Scientist: This site on an ASCH domain-containing protein from Leptospira sets exposed hydrophobic side chains beside acidic ones and a stretch of strand. An antibody has to cover the greasy part while giving polar groups partners to replace the water they lose.

The target is: MKIISFANTSPAFIAKEKSVTRRNWKNDYAKRFKKNELIQGWNRSPRFKGKPIGIIRLIETPYQENTFLMPEDDYAKEGFKYLDQSPHLKTGSYKDKNLKKFFEEWKQSAVLLWVVRFEYVEVFK

The starting Fv, numbered sequentially along each chain, is: VH: QVQLQQSGPRLVRPSQTLSLTCAISGDSISNTAIFWSWIRQSPSRGLEWLGRTYYTSRWKNDYAVSVKSRITVNPDTSRNQFTLQLNSVTPEDTALYYCARRSRRSPDPNAGFAYWGQGTLVTVSS VL: QSALTQPASVSGSPGQSITISCTGTSSSGIIWNLVSWYQQHPDKAPKVLLYEVSRRASGVSSRFSGSKSGNTASLTISGLQAEDQADYHCSSATFSTEVVFGGGTKLTVL

Modelled complex:
Amino acid sequence: MKIISFANTSPAFIAKEKSVTRRNWKNDYAKRFKKNELIQGWNRSPRFKGKPIGIIRLIETPYQENTFLMPEDDYAKEGFKYLDQSPHLKTGSYKDKNLKKFFEEWKQSAVLLWVVRFEYVEVFK
Amino acid sequence: QVQLQQSGPRLVRPSQTLSLTCAISGDSISNTAIFWSWIRQSPSRGLEWLGRTYYTSRWKNDYAVSVKSRITVNPDTSRNQFTLQLNSVTPEDTALYYCARRSRRSPDPNAGFAYWGQGTLVTVSS
Amino acid sequence: QSALTQPASVSGSPGQSITISCTGTSSSGIIWNLVSWYQQHPDKAPKVLLYEVSRRASGVSSRFSGSKSGNTASLTISGLQAEDQADYHCSSATFSTEVVFGGGTKLTVL
């Protein structure tokens, strides 16, 4: 079972407030993921002594999209809205950061990223 | 196969409302990967994007600043079509009007404005 | 006046390569990573050639290529053929979420 680490968005993942993530993956790696595949969600990669926090199912095969074209609703689906409303849960580089402003800057960067959309099977603990 | 079929009047009097319809086959108007757009073409202005409607978790619109005060683009999910309404027209609104489908995704064999309606030449004249 | 400027016309002979420019200013707010190019024959709707600067649409010949640098995008047509005689339009988005088209370029094949 493949792994996706959610790092600073892990609190939003645990709250089931995250349903999309964007990755700068190499094409060969990204193409290994398929619709309906089960994936382990982790708070950090195993290499950084992370642990699993849940299981997700991909609702689409990952696809590339320019960030300028990100739907406005992805502010919420990336977990940024939840974290902006719960600032005590922000960690790392998100500490003291306005994630709405970060989302808008991300759109303006107009970069091509892999979009991973998913639903929850289980959140651990 | 995706097809866009336009309908609407070809002659409109100044100060009236221009109204055009674009019927969609081979795709759903609620497809979240798509912008449903109106574009017009005239000798003096070339191709001119007017606006779009699209669905994410709700219906949204973006309009060109030049027509923003006069334009409405409406989806009709029950008929799988969308409309253009342009109020208070003048002879400067005379143009060949197109509806067009643009994909938001990449790579996509149908990316960009890959599907266009047949075009409707609308004349605004007294 | 369009925020994207194209030459009014270009010409070339069969077999040659030609390049059509599409230029904005820093103040025009163009999203250059979203530049697309369209071919339009008389009395027909535009046909997409390229999107996202250099990605070819389905069924488009590798003779068509695209690039960008600074405030300019370019369409290059190599191995020019008689059927390439048409109008060519560039397009992109702006930060204000508008779509803009260049004024168009008439390509003549001599």
């Amino acid at each position: 079972m493949k792994i996706i680490s959610f790092a600073n968005t892990s609190p939003a993942f645990i709250a089931k407030e995250k349903s999309v993530t964007r990755r700068n993956w190499k094409n060969d790696y990204a193409k290994r993921f398929k619709k309906n595949e089960l994936i382990q969600g982790w708070n950090r990669s195993p290499r950084f002594k992370g642990k699993p926090i849940g299981i997700i199912r991909l609702i689409e095969t990952p696809y590339q999209e320019n960030t300028f074209l990100m739907p406005e609703d992805d502010y919420a689906k990336e977990g940024f809205k939840y974290l902006d409303q719960s600032p005590h849960l922000k960690t790392g580089s998100y500490k003291d950061k306005n994630l709405k402003k970060f989302f808008e800057e991300w759109k303006q960067s107009a970069v091509l990223l892999w979009v991973v959309r998913f639903e929850y099977v289980e959140v651990f603990k | 196969q995706v097809q866009l079929q336009q309908s609407g009047p070809r002659l409109v009097r100044p100060s009236q409302t221009l109204s055009l319809t674009c019927a969609i086959s081979g795709d759903s108007i609620s497809n979240t990967a798509i912008f449903w757009s109106w574009i017009r073409q005239s000798p003096s202005r070339g191709l001119e994007w007017l606006g779009r409607t699209y669905y994410t978790s709700r219906w949204k619109n973006d309009y060109a600043v030049s027509v923003k005060s006069r334009i409405t683009v409406n989806p009709d999910t029950s008929r799988n079509q969308f409309t253009l309404q342009l109020n208070s027209v003048t002879p400067e609104d005379t143009a060949l009007y197109y509806c067009a489908r643009r994909s938001r995704r990449s790579p996509d064999p149908n990316a960009g404005f890959a599907y266009w309606g047949q075009g409707t030449l609308v004349t605004v004249s007294s | 006046q369009s925020a994207l400027t194209q030459p009014a016309s270009v010409s070339g002979s069969p077999g040659q390569s030609i390049t059509i420019s599409c230029t904005g200013t820093s103040s025009s707010g163009i999203i250059w990573n979203l530049v697309s190019w369209y071919q339009q024959h008389p009395d027909k709707a535009p046909k997409v050639l390229l999107y996202e600067v250099s990605r070819r649409a389905s069924g488009v010949s590798s003779r068509f290529s695209g690039s960008k640098s600074g405030n300019t995008a370019s369409l290059t047509i190599s191995g020019l053929q008689a059927e390439d005689q048409a109008d060519y339009h560039c397009s992109s988005a702006t930060f204000s979420t508008e779509v803009v088209f260049g004024g168009g370029t008439k390509l003549t094949v001599l």

Colleague: All structures and outcomes here are predictions, and no experiment supports them. Initially, the light chain surrounds target F68, while heavy-chain loops reach target L69, the acids E72 and D73, and the strand around Q64.

Scientist: The first round is heavy-chain R105K + light-chain I31M. The arginine forms a salt bridge with target E60 and rests against Y63, and the isoleucine lies on target F68. What happens?

Colleague: The modelled interface deteriorates sharply, leaving no reliable binding arrangement to inspect. Lysine keeps the charge, so flexible methionine may be a poor substitute for branched isoleucine, though this pair cannot establish that.

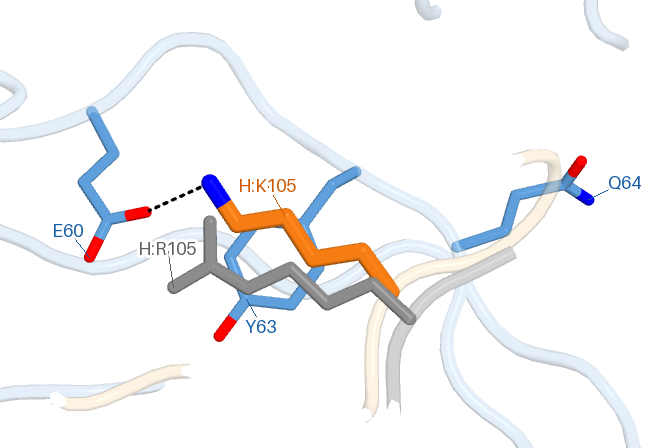
Heavy-chain R105K is shown near target E60, Y63 and Q64, with the old side chain gray, the new one orange and target residues blue. Here and below, any dashes link polar atoms that lie close in one sampled model; some don't hold up in repeat predictions, and the text doesn't count them.

Scientist: What about heavy-chain S106P + light-chain E52V? The serine hydrogen-bonds with target Q64, backbone to backbone, and the glutamate grazes target N66 and L112.

Colleague: That is predicted to destabilize the complex greatly, and the antibody's placement becomes uncertain. Proline may distort the backbone pairing with the target strand, but losing the glutamate could also matter.

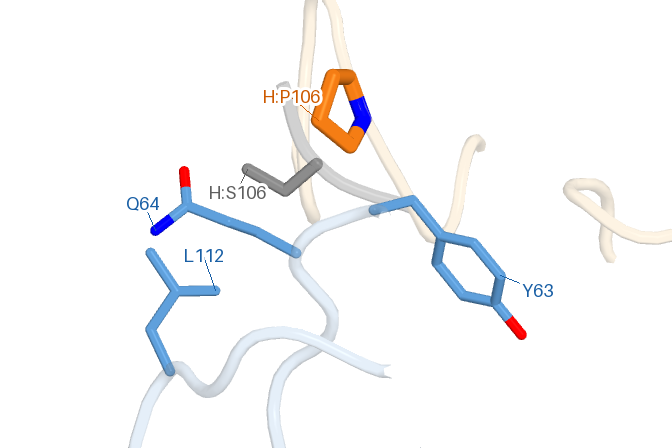
Heavy-chain S106P is shown with target Y63, Q64 and L112.

Scientist: And light-chain S96Q alone? That CDR-L3 serine has no consistent contact with the target.

Colleague: The modelled interface is essentially unchanged. Glutamine finds no lasting partner either, which probably explains the indifference. The starting design remains the current lead.

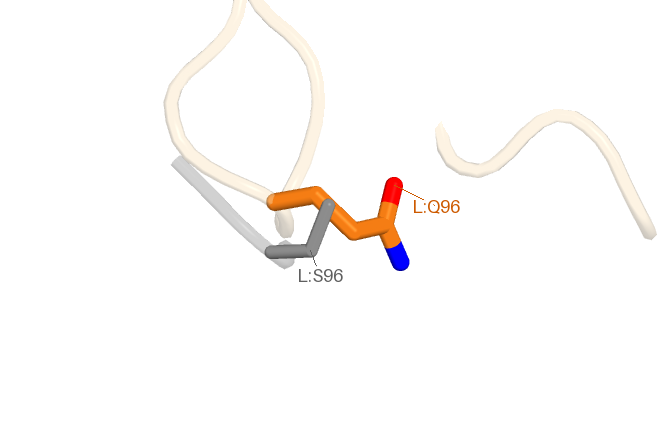
Light-chain S96Q is shown, with no target residue near enough to draw.

Scientist: Next is heavy-chain S57N + S106Q. S57, in CDR-H2, hydrogen-bonds to target D73 through both backbone and side chain, while S106 pairs with target Q64.

Colleague: The modelled interface deteriorates badly, with no trustworthy geometry. Both serines bring their backbones close to the target, so a larger amide may not fit at one or both positions.

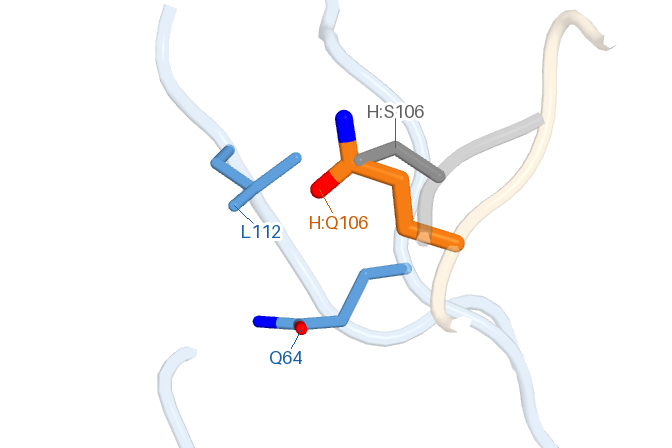
Heavy-chain S106Q appears beside target Q64 and L112.

Scientist: How does heavy-chain K60A + P107H fare? The lysine makes a salt bridge with target E72, and the proline sits against target Q64.

Colleague: Predicted stability stays about level, so neither mutation is kept. Alanine gives up the salt bridge, while histidine lies against target Q64 and hydrogen-bonds to it. Heavy-chain S106 also settles against that glutamine. The gains may offset the loss, or both may be minor.

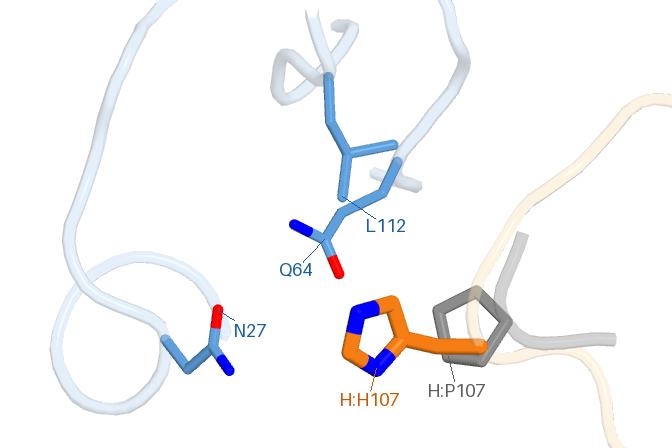
Heavy-chain P107H is shown among target N27, Q64 and L112.

Scientist: Take light-chain I31F + F95Q. I31, in CDR-L1, contacts target F68, and F95, in CDR-L3, leans on target Q108.

Colleague: The pair is predicted to destabilize the complex severely, and no dependable contacts emerge. A rigid aromatic ring may not fit where isoleucine does, although the other mutation clouds the reading.

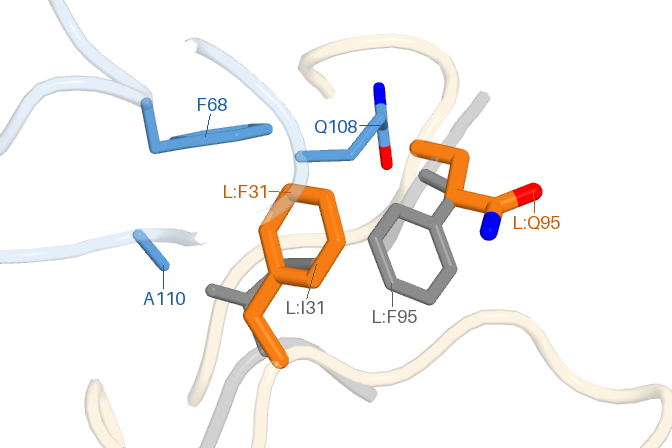
Light-chain I31F + F95Q is shown with target F68, Q108 and A110.

Scientist: What of heavy-chain F35M + R105L? The CDR-H1 phenylalanine covers target L69, and the CDR-H3 arginine engages target E60 and Y63.

Colleague: Here the modelled interface deteriorates steeply, without a credible docking arrangement. Leucine cannot pair with an acid, and methionine lacks the ring's flat surface. Either difference could be responsible.

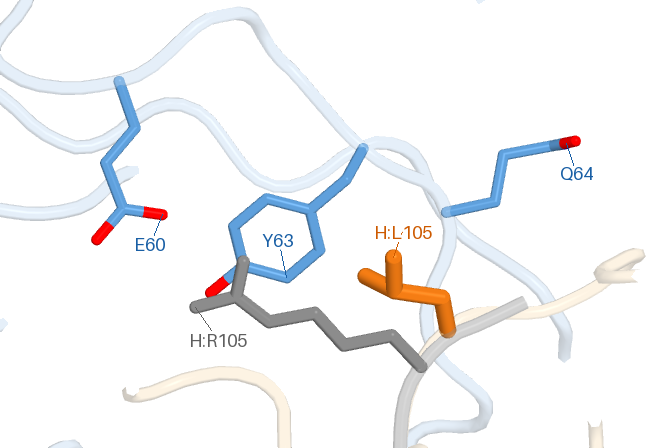
Heavy-chain R105L appears with target E60, Y63 and Q64.

Scientist: This round has heavy-chain R105K + light-chain T94Y. The arginine again starts on target E60 and Y63, while the threonine only brushes target F68.

Colleague: The modelled interface holds roughly steady, and the current lead stays. Lysine retains target Y63 but loses the salt bridge, and tyrosine still only brushes target F68. Heavy-chain R104 gains packing with target L69 but nears the like-charged target R117, and light-chain F95 leaves target Q108. Since lysine is tolerated here, light-chain I31M becomes the likelier cause of the first round's result.

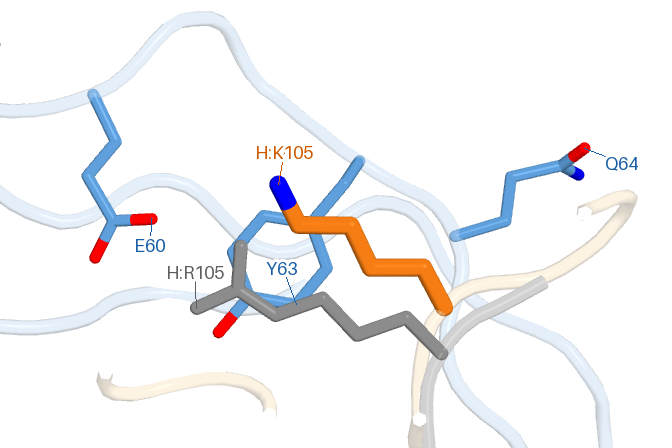
Heavy-chain R105K is shown beside target E60, Y63 and Q64.

Scientist: And light-chain I31R + T94A? Both old residues meet target F68, the isoleucine closely and the threonine marginally.

Colleague: They are predicted to destabilize the complex markedly, leaving its geometry unresolved. I suspect the arginine, since a charged group is costly to strip of water beside a hydrophobic patch, but it is not isolated here.

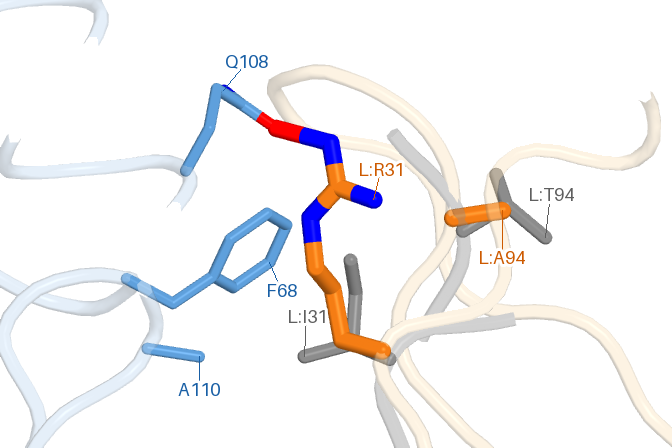
Light-chain I31R + T94A appears near target F68, Q108 and A110.

Scientist: Then comes heavy-chain K60G + light-chain A93G. The lysine pairs with target E72, and the alanine's methyl group touches target F68.

Colleague: The modelled interface deteriorates, though less drastically, and the contacts cannot be assigned with confidence. Losing this lysine is tolerated in the heavy-chain K60A round, so the missing methyl or glycine's extra backbone freedom seems a likelier explanation.

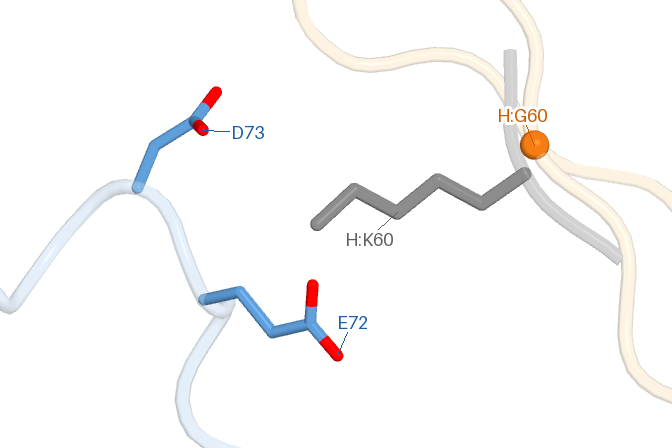
Heavy-chain K60G, laid onto the earlier design's pose, is shown with target E72 and D73.

Scientist: What does heavy-chain R58S + G112D do? R58 forms a salt bridge with target D73, while G112 has no regular partner on the target.

Colleague: It makes little difference to predicted stability and is not carried forward. Neither new residue holds a contact with the target. The salt bridge seems dispensable, perhaps because heavy-chain T56 and S57 already offer target D73 hydrogen bonds.

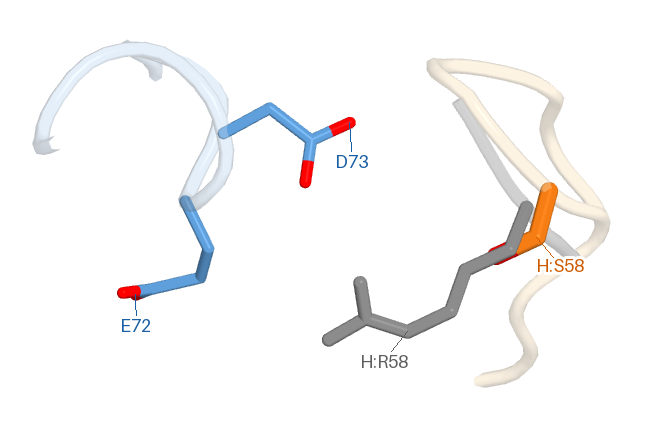
Heavy-chain R58S is shown beside target E72 and D73.

Scientist: And heavy-chain R58Q alone, replacing that same partner of target D73?

Colleague: The modelled interface is much the same, so the current lead stands. Glutamine only skims the aspartate, which supports the idea that this position needs no positive charge.

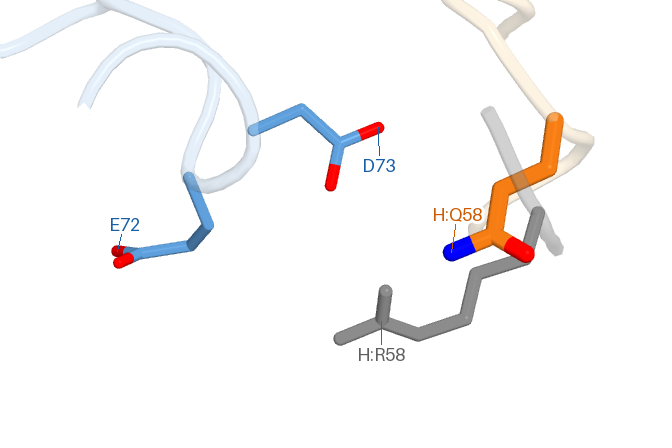
Heavy-chain R58Q appears with target E72 and D73.

Scientist: Now light-chain I31W by itself, changing the residue that rests on target F68.

Colleague: Tryptophan is predicted to destabilize the complex greatly, with no convincing placement of the antibody. This time the position is isolated. Together with the methionine, phenylalanine and arginine variants, it suggests that hydrophobicity alone is insufficient and that isoleucine's compact, branched shape matters.

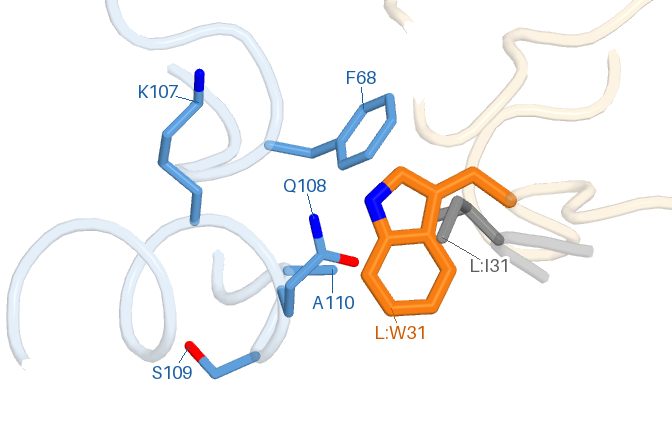
Light-chain I31W is shown among target F68, K107, Q108, S109 and A110.

Scientist: How about light-chain F95S? The phenylalanine lies against target Q108.

Colleague: The modelled interface improves, and this becomes the current lead. Serine makes only glancing contact with target F68 and Q108, so the contacts do not explain the gain. A small polar residue may suit the neighbouring glutamine better, or let the loop sit more easily.

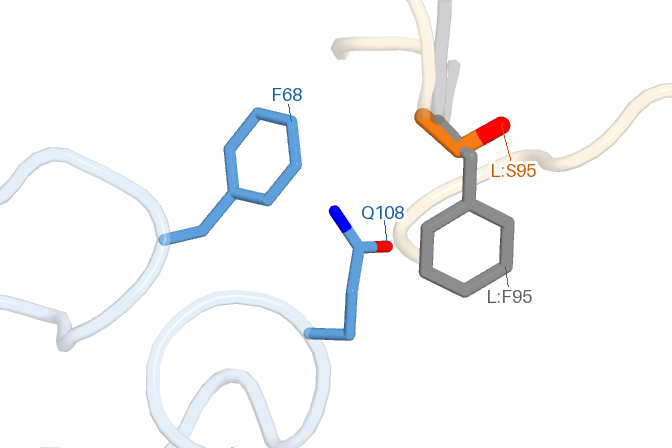
Light-chain F95S appears beside target F68 and Q108.

Scientist: On that background comes heavy-chain S106P + light-chain L34I. The serine pairs with the backbone of target Q64, and the leucine nestles against target N66, F68 and L69.

Colleague: Against the current lead, the modelled interface deteriorates heavily and no clear arrangement survives. Proline may again disturb the strand pairing. Isoleucine also branches nearer the backbone than leucine, which could spoil the hydrophobic fit.

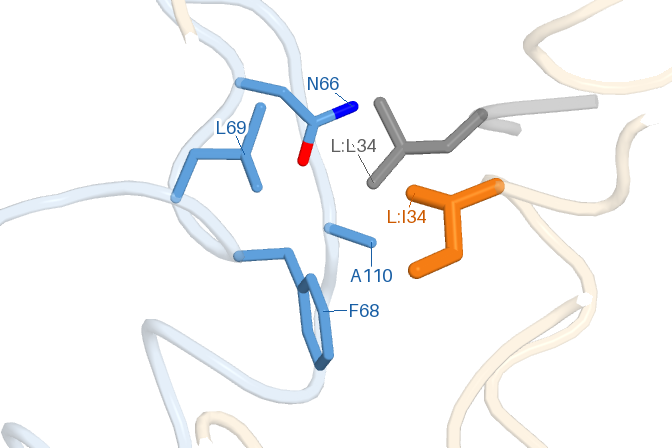
Light-chain L34I is shown with target N66, F68, L69 and A110.

Scientist: What follows from heavy-chain P107T + light-chain S96Q? In the current lead, the proline just grazes target Q64 and the serine has no persistent target contact.

Colleague: The pair is predicted to stabilize the complex greatly, and both mutations join the current lead. Threonine hydrogen-bonds to the backbone of target Q64 and fits against Q64 and W114. Heavy-chain R104 and S106 gain packing with target L69 and Q64, respectively. The new glutamine still has no partner, so threonine, with both a hydroxyl and a methyl, is the likelier contributor, though no variant tests it alone.

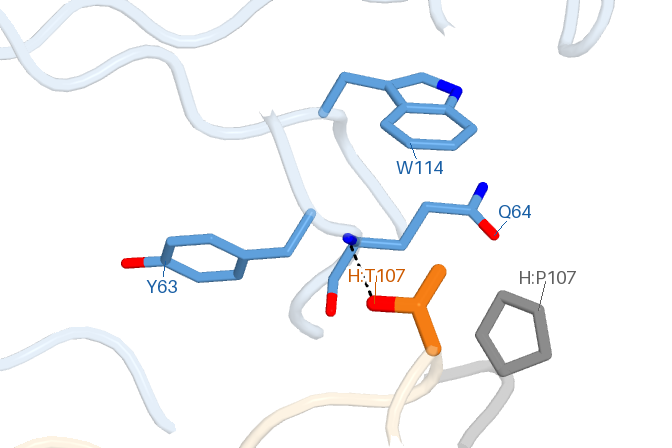
Heavy-chain P107T appears with target Y63, Q64 and W114.

Scientist: And heavy-chain R102Y + light-chain T94A? The arginine lightly touches target L69, as the threonine does target F68.

Colleague: The modelled interface improves, and both are kept. Tyrosine hardly touches target L69, and alanine has no consistent contact. However, light-chain Q96 now lies against target F68 and hydrogen-bonds to its backbone and to target K107. Meanwhile, heavy-chain F35 leaves target L69, and heavy-chain R104 loses a salt bridge with target E65. The benefit may come indirectly from loop rearrangement, and cannot be assigned to either mutation.

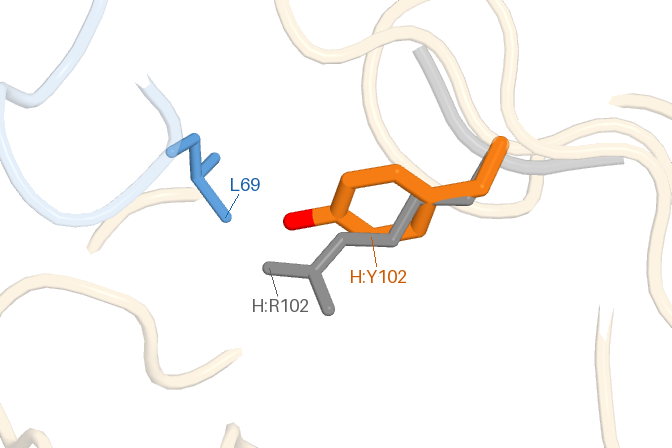
Heavy-chain R102Y is shown beside target L69.

Scientist: Which design comes out best overall?

Colleague: The one carrying heavy-chain R102Y + P107T and light-chain T94A + F95S + S96Q. Its modelled interface improves greatly on the start and is predicted with confidence.

Its sequence is: VH: QVQLQQSGPRLVRPSQTLSLTCAISGDSISNTAIFWSWIRQSPSRGLEWLGRTYYTSRWKNDYAVSVKSRITVNPDTSRNQFTLQLNSVTPEDTALYYCARYSRRSTDPNAGFAYWGQGTLVTVSS VL: QSALTQPASVSGSPGQSITISCTGTSSSGIIWNLVSWYQQHPDKAPKVLLYEVSRRASGVSSRFSGSKSGNTASLTISGLQAEDQADYHCSSAASQTEVVFGGGTKLTVL

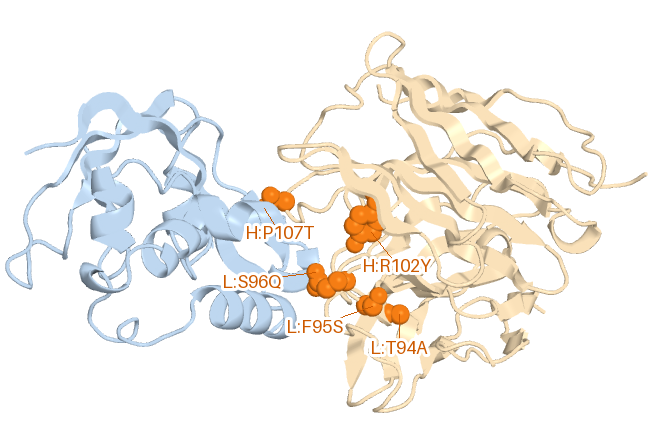
The whole final complex is shown with the target pale blue, the binder pale orange and side chains that differ from the start as orange spheres.

Scientist: So what does this target want from a binder?

Colleague: The predictions favor aliphatic side chains around target F68, supplied by light-chain I31, L34 and A93. Polar groups border that patch, with light-chain N33 bonding to the backbone of target A110, and light-chain Q96 to target K107 and the F68 backbone. At light-chain position 95, serine is preferred to phenylalanine.

Along the target strand, they favor small hydroxyl-bearing residues, heavy-chain S106 and T107, bonded to the backbone of target Q64. Heavy-chain position 105 suits a long, positive side chain over target Y63, while heavy-chain R104 holds target L69. Heavy-chain T56 and S57 hydrogen-bond to target D73, which heavy-chain K60 also reaches in the final design, though the charges at heavy-chain 58 and 60 appear optional.

The clearest thing to avoid is added bulk at light-chain I31, and probably charge or flexibility there too. On the weaker evidence of paired mutations, the predictions also disfavor proline or larger amides in place of the backbone-bonding serines, and glycine at contact positions.